Replacements in a minibinder against Gordonia 2'-5' RNA ligase

Target, the 2'-5' RNA ligase from Gordonia: MPNDRIVIVAASIELLLDDTADAAIRDRWRSLAALGVDPAIGRPHCTLIAGARISGADSHLATIAQRLPIPVLIGPPVALPAGPGLFTLAASVVPSSELLSVHATVHRLCGDAVDGLVDHVTPGSWTPHITLARRLTADRVGSALTLDWSPIPAHANAIRRWDGDTSSETVVAGRAC

Starting binder: SSEEMAEKLKKLRGLSEKEAWKRFKEVFKQEGLSQYFDEEEIYSYFREWLANGRRSLVIPPPH

Structure prediction before any mutation:
């Protein structure tokens, strides 16, 4: 029997970008707004694990942050399905061996702390990305593809746990260098 | 909560699409989600839920 599954995503652990790459993503958000596309809000990030709640993972954030910084390459656009006729537009993040290893480490250390785990964030099923805009029609995605999508070499240099119940975050920086 | 929403949505499976939509909006309000999503967004989640056989839905964070 298929399992019924309703998940309100309210908690995540995410990679954050160096300041230059963060600014470049915010520039893409502004370019989308200029096209009349409502961009993502908040802070640019790449989600590693997400679910309804995360309890007791903060002790692991410092361990995970010891793996950072890592180089990442922010790559071509991807359009992820977001319901009938709608898409989420995102910048892909190239799934290098380093990125996949950090991702696997997060799931190994924190997976048991996540209630209501989202299926499309698990090892083997993960499309790493940075969200740019939600609920776009195919025509709007096509318009967005006219922007500059040159690759952005970057570093992921911090890890963030987001708590939607309190609208709060905990950020642990990686090594200084 | 996800559990509360699942229980409420389960009760909507036998309703016509029109009546299910009316109650689906109310479930979003009861779960405190209407403050984050406009009606067009809620409708897109309704259509996704219908496409999944009225059995599954993942609602992303508003931020």
């Amino acid at each position: 029997m298929p399992n019924d599954r309703i998940v309100i995503v309210a908690a995540s652990i995410e990679l954050l970008l160096d300041d230059t790459a963060d600014a470049a993503i915010r520039d893409r958000w502004r370019s989308l707004a200029a096209l009349g596309v409502d961009p993502a809000i908040g802070r640019p990030h790449c989600t590693l694990i997400a679910g309804a709640r995360i309890s007791g993972a903060d002790s692991h954030l410092a361990t995970i942050a010891q793996r950072l910084p890592i180089p990442v390459l922010i790559g071509p656009p991807v359009a992820l399905p977001a319901g009938p006729g709608l898409f989420t537009l995102a910048a892909s993040v190239v799934p290098s061996s380093e990125l996949l290893s950090v991702h696997a480490t997060v799931h190994r250390l924190c997976g048991d702390a996540v209630d209501g785990l989202v299926d499309h964030v698990t090892p083997g099923s993960w499309t790493p990305h940075i969200t740019l805009a939600r609920r776009l029609t195919a025509d709007r995605v096509g318009s967005a593809l006219t922007l500059d999508w040159s690759p952005i070499p970057a570093h992921a240099n911090a890890i963030r746990r987001w708590d939607g119940d309190t609208s709060s975050e905990t950020v642990v920086a990686g090594r200084a260098c | 909560s996800s559990e509360e929403m699942a229980e409420k949505l389960k009760k909507l499976r036998g309703l016509s699409e029109k009546e299910a939509w009316k109650r689906f909006k109310e479930v979003f309000k009861q779960e405190g989600l209407s403050q984050y999503f406009d009606e067009e967004e809620i409708y897109s989640y309704f259509r996704e839920w219908l496409a999944n056989g009225r059995r599954s839905l993942v609602i992303p964070p508003p931020h």

All structures and outcomes were computed predictions, and none was measured in a laboratory.

1. The first variant carried S56→Y and L57→Y in the strand of the starting binder, which had no reliable placement on the target. Given these replacements, the binder was predicted to bind worse. Its placement remained uncertain, so contacts offered no explanation.

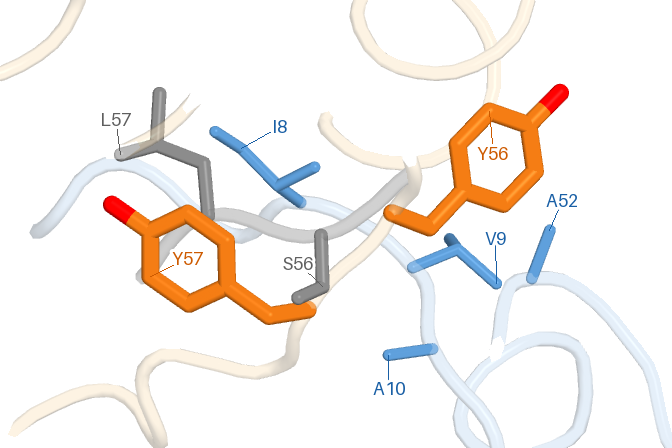
S56→Y and L57→Y near target I8, V9, A10 and A52, with the old binder overlaid on the new pose (old side chains gray, new ones orange, target residues blue). Throughout, dashed lines are the polar contacts of just the one model drawn; the text counts only contacts that most of the models share.

2. L9→E in the binder's first helix was paired with E48→A in its third; neither old residue had assignable contacts. Grafting them onto the running best, still the starting design, loosened its predicted grip. No dependable binding mode emerged, leaving the cause open.

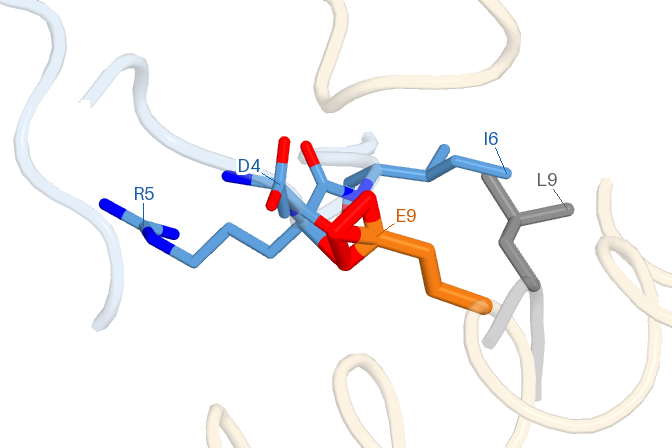
L9→E near target D4, R5 and I6, with the old binder overlaid on the new pose.

3. Y36→K and H63→K changed a loop residue and the binder's C-terminal residue, both without known partners. With these introduced, binding was expected to improve greatly, and the variant became the running best. The binder now had a well-defined pose: K63 lay against target W162, despite the like charge of target R160 nearby, while K36 only grazed target D165. This suggested that K63 served as an anchor, although neither replacement was tested alone.

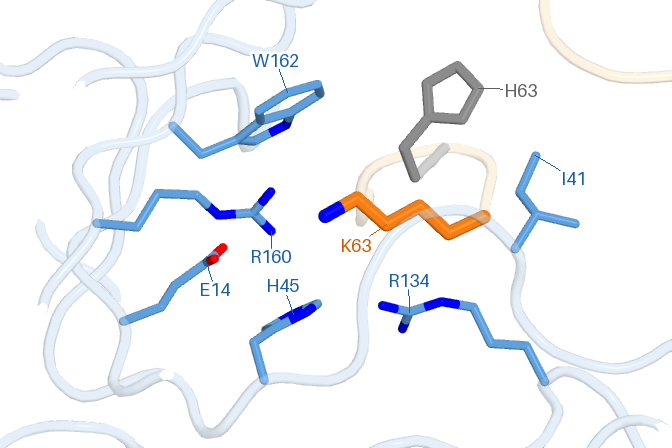
H63→K among target E14, H45, R160 and W162.

4. A6→I and E41→A altered binder residues resting on target I6 and R135, respectively. Given both, the binder was predicted to bind about as well as before, and the running best stood. Both contacts persisted, suggesting that neither extra aliphatic bulk at position 6 nor the charge at 41 mattered much.

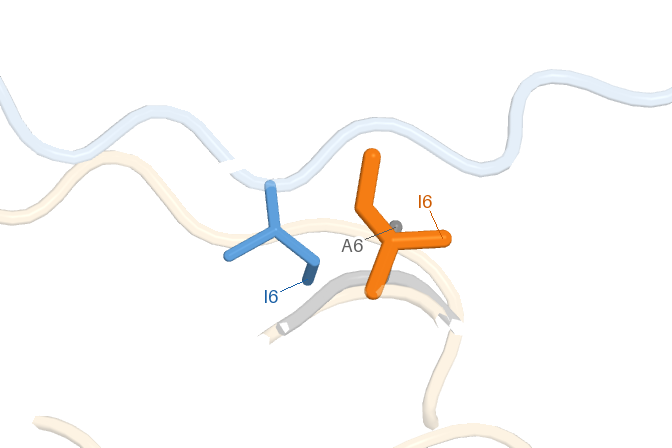
A6→I beside target I6.

5. E48→N and R55→K came together. Binder E48 had touched target G83, while R55 had packed against target D4 and formed a salt bridge with it. Grafting the pair onto the running best loosened its modelled grip. N48 hydrogen-bonded to the G83 backbone, and K55 kept the backbone bond to target R5 but lost D4. Lysine may have been a poor substitute for arginine's broad guanidinium group beside that carboxylate.

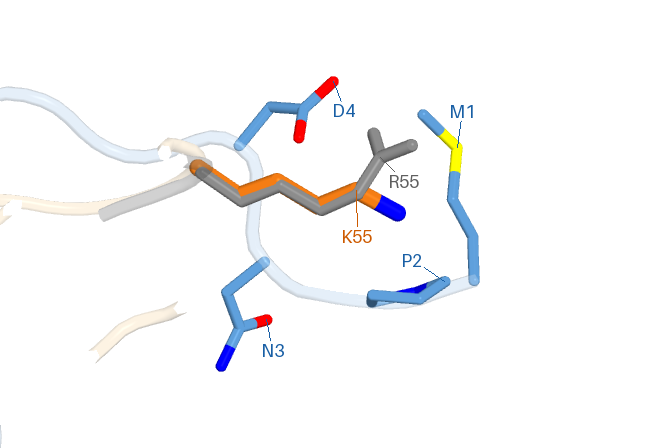
R55→K near target M1, P2, N3 and D4.

6. I59→M was combined with P60→G. Binder I59 had paired its backbone with target V7 and V9 and leaned on target I8, while P60 had met target R134. With these introduced, binding was expected to weaken sharply. M59 preserved the strand contacts, but G60 lost R134 and only brushed V9. Two more flexible residues may have made the strand's end costlier to order.

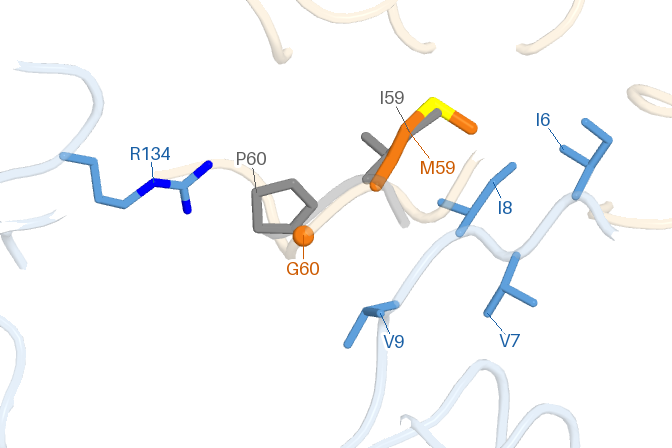
I59→M and P60→G with target V7, I8, V9 and R134.

7. P60→N alone replaced the binder proline lying against target R134. Given this replacement, the binder was predicted to bind far better, and it became the running best. N60 kept that contact, while binder P61 gained packing against target I8 and K63 gained a hydrogen bond to target H45. Asparagine probably let the tail settle better while retaining a side chain to meet R134.

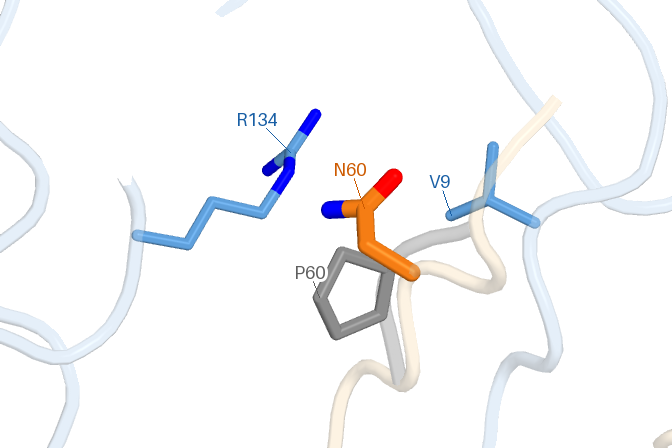
P60→N beside target V9 and R134.

8. E48→R accompanied K63→R. Binder E48 had touched target G83 and formed a salt bridge with target R135. K63 had hydrogen-bonded to target S12 and H45, formed a salt bridge with E14, and lain against H45 and W162. Grafting both arginines onto the running best greatly loosened its predicted grip. R48 shifted to target A82, and R63 lost H45 while keeping its other partners. Repulsion from R135 and a poorer fit beside H45 were both plausible causes.

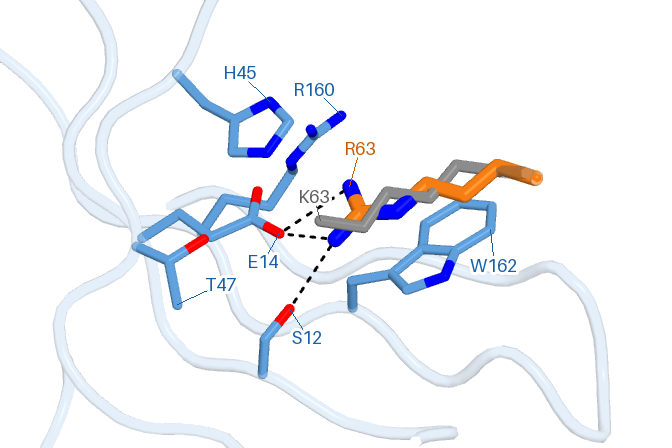
K63→R among target S12, E14, H45, R160 and W162.

9. V58→I enlarged a binder strand residue that only skimmed target V7, V9 and V118. With it introduced, binding was expected to stay about the same, and it was not kept. I58 packed against V118, but this added contact apparently contributed little.

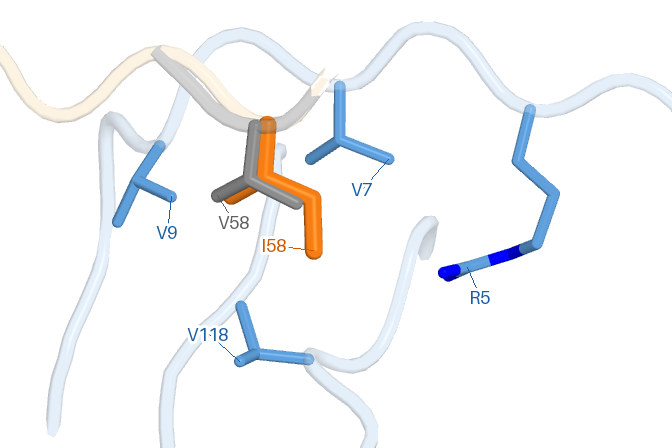
V58→I near target V7, V9 and V118.

10. A6→Y replaced the binder alanine on target I6, and D38→S changed a loop residue with no lasting target contact. Given both, the binder was predicted to bind better, and it became the running best. Y6 spread across target D4, R5 and I6 and hydrogen-bonded to D4, while binder E48 gained contact with target P84. S38 remained unengaged, so the tyrosine's ring and hydroxyl seemed the likelier source of the gain, though they were not tested separately.

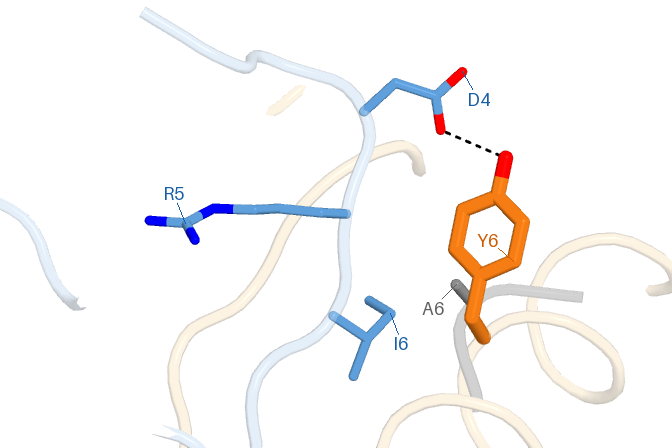
A6→Y beside target D4, R5 and I6.

11. M5→G and E48→Q came next. Binder M5 had rested on target I6 and I8, and E48 on target G83 and P84, with its salt bridge to R135. Grafting these onto the running best severely loosened its computed grip. The binder could no longer be placed reliably, perhaps because a hydrophobic contact and a charge pair were removed together; glycine may also have destabilized the first helix.

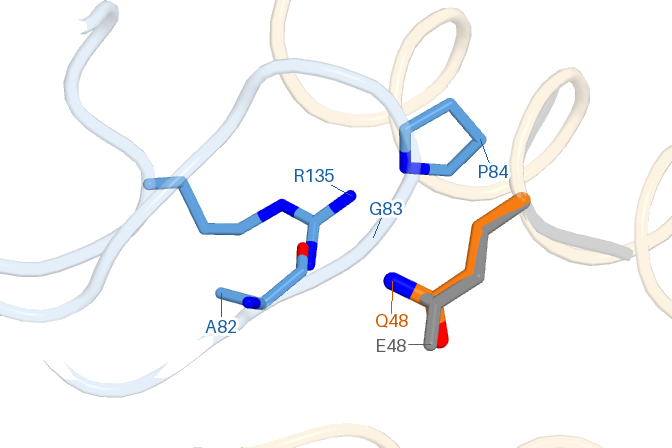
E48→Q near target G83, P84 and R135, with the variant overlaid on the earlier pose.

12. M5→F and N60→W enlarged two binder residues, the first touching target I6 and I8, the second target V9 and R134. With these introduced, binding was expected to weaken. Both kept their partners, and W60 also reached target A50 and V118, but binder E48 lost target P84. The bulky rings may have displaced the binder, offsetting the added packing.

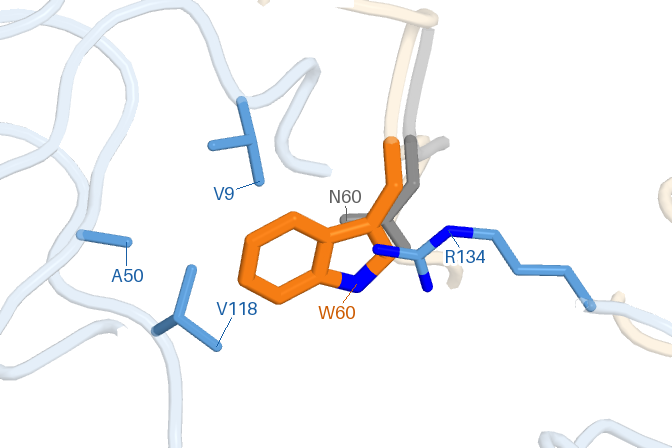
N60→W among target V9, A50, V118 and R134.

13. R13→K changed a binder residue salt-bridged to target D4, and K36→W changed one that scarcely reached target G164. Given both, the binder was predicted to bind worse. K13 kept the bridge and W36 found no stable partner, while binder Y6 lost its hydrogen bond to D4 and E48 lost target P84. Arginine may have better supported the arrangement around D4, though an effect of the tryptophan could not be excluded.

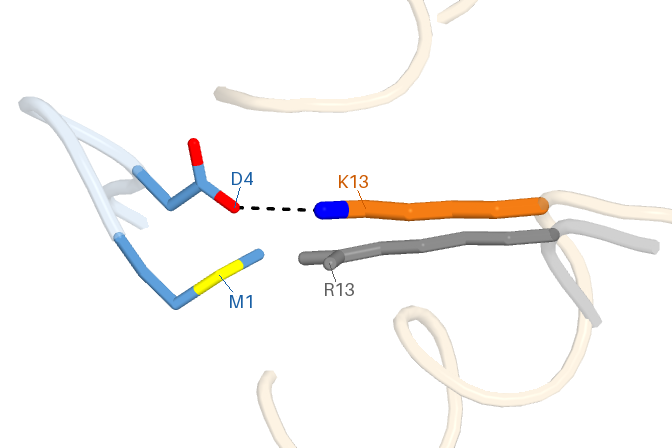
R13→K near target M1 and D4.

14. N60→P restored the binder's proline at a position touching target V9 and R134, and K63→Q neutralized the side chain held by target S12, E14, H45 and W162. Grafting both onto the running best greatly loosened its predicted grip. Q63 left that site for target R134 and the backbone of target D38, while binder P61 and P62 lost target I8 and I41, respectively. The tail had apparently been rerouted, consistent with the earlier advantage of N60 and the loss of the charge facing E14.

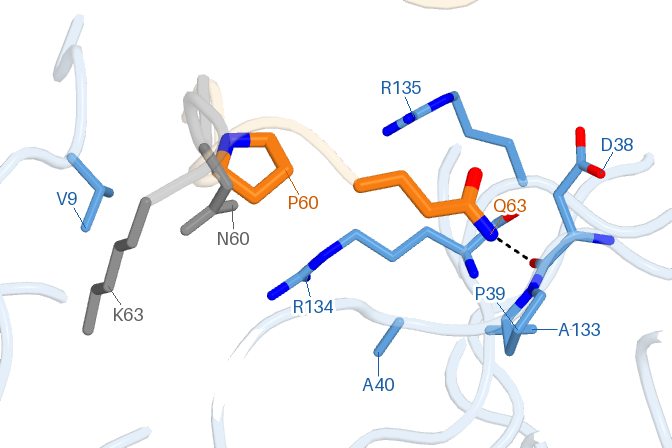
N60→P and K63→Q near target V9, D38 and R134, with the old binder overlaid on the new pose.

15. Y6→Q and Y45→D removed two binder rings, one covering target D4, R5 and I6, the other lying against target R135. With these introduced, binding was expected to weaken greatly. Q6 kept only I6, adding a hydrogen bond to its backbone. D45 formed a salt bridge with R135, but binder E48 lost its own. Exchanging one bridge for another probably could not repay the lost aromatic packing.

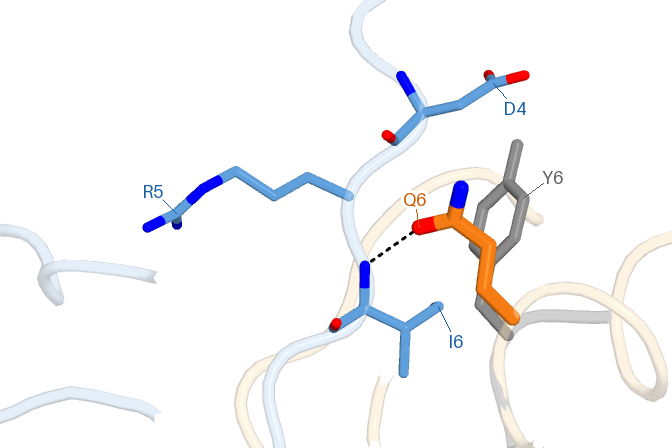
Y6→Q beside target D4, R5 and I6.

16. R55→V and L57→V altered the binder segment paired with the target's N-terminal strand. Both old residues had made backbone hydrogen bonds to target R5; L57 had also bonded to target V7, and R55 had formed a salt bridge with target D4. Given the two valines, the binder was predicted to bind far worse. No trustworthy pose remained. Since valine generally suits strands, the missing charge or altered side-chain packing seemed likelier causes than backbone preference.

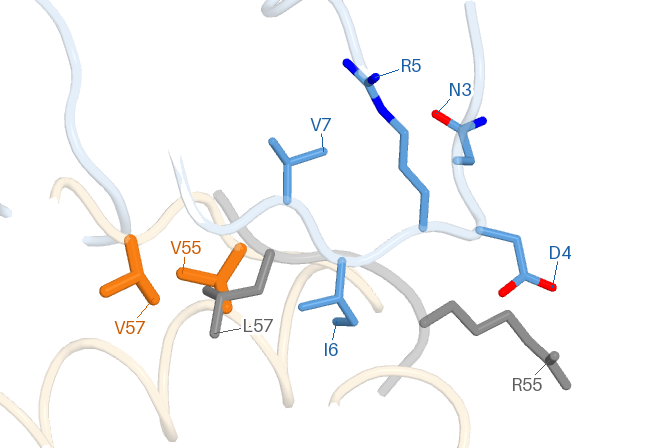
R55→V and L57→V along target N3 to V7, with the variant overlaid on the earlier pose.

17. L33→M changed a binder loop residue resting on target I8, and K63→V shortened the side chain engaging target S12, E14, H45 and W162. Grafting them onto the running best sharply loosened its modelled grip. M33 hardly reached I8, and V63 met only target I41. Valine could supply neither a salt bridge nor side-chain hydrogen bonds, a loss probably compounded by looser packing at I8.

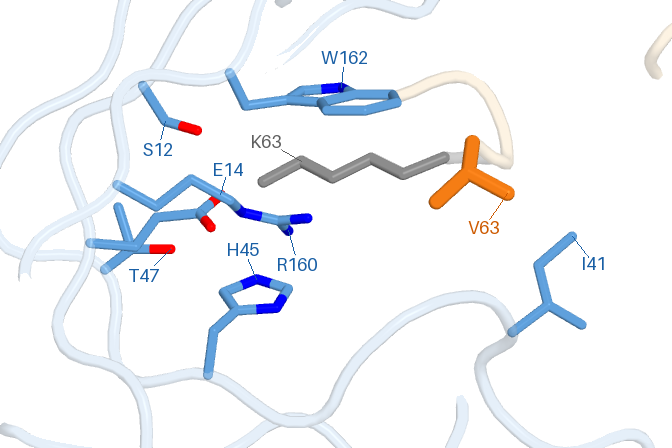
K63→V with target S12, E14, I41, H45 and W162.

18. S1→A and P61→G changed binder residues that touched target I8, the serine faintly and the proline closely. With these introduced, binding was expected to weaken greatly. A1 still grazed I8, but G61 left it and only brushed target V9. Salt bridges from binder E3 to target R53 and binder E48 to target R135 also disappeared, suggesting that a more flexible tail unsettled the wider interface.

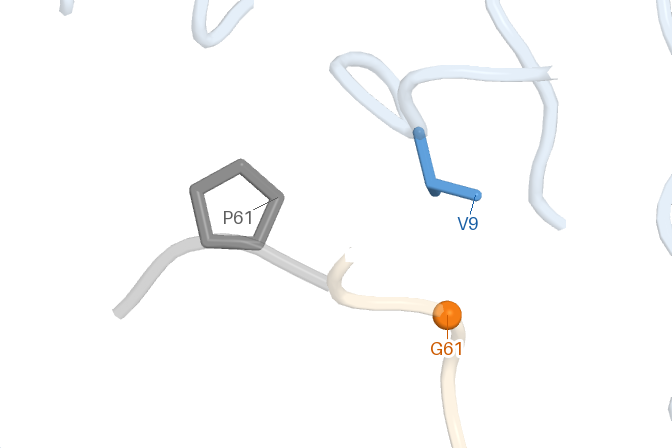
P61→G near target V9, with the old binder overlaid on the new pose.

The best design overall was variant 10, which carried A6→Y, Y36→K, D38→S, P60→N and H63→K. It had a confidently modelled interface and was predicted to bind far better than the start.

Final binder: SSEEMYEKLKKLRGLSEKEAWKRFKEVFKQEGLSQKFSEEEIYSYFREWLANGRRSLVINPPK

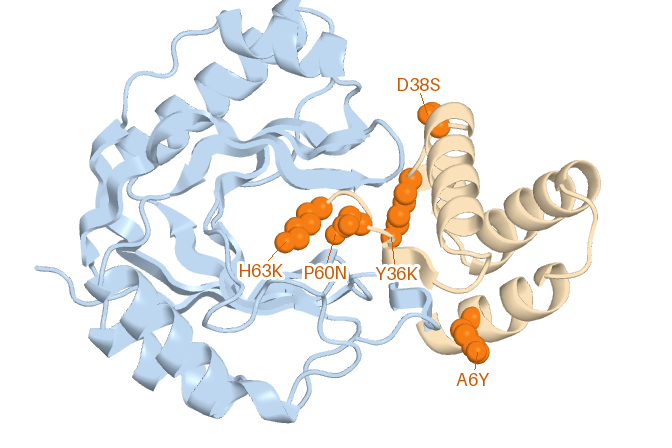
The final complex, with the target pale blue, the binder pale orange and side chains that differ from the start as orange spheres.

The predictions favored a binder that paired its strand, through the backbones of L57 and I59, with target R5, V7 and V9. Around this pairing, hydrophobic binder residues M5, L9, L33 and I59 covered target I6 and I8, while arginines at 13 and 55 and a tyrosine at 6 engaged target D4. In the third helix, an aromatic residue at 45 and an acidic one at 48 met target R135. The preferred tail had asparagine at 60, the only gain traced to a single replacement, proline at 61 against target I8, and lysine at 63 reaching target S12, E14, H45 and W162.

The predictions disfavored glycine at binder positions 5, 60 or 61, large rings at 5 and 60 together, removal of the tyrosines at 6 and 45, and every tested departure from R13, E48, R55 or K63, even exchanges between lysine and arginine. These losses all came from paired replacements, so each position's share remained an inference.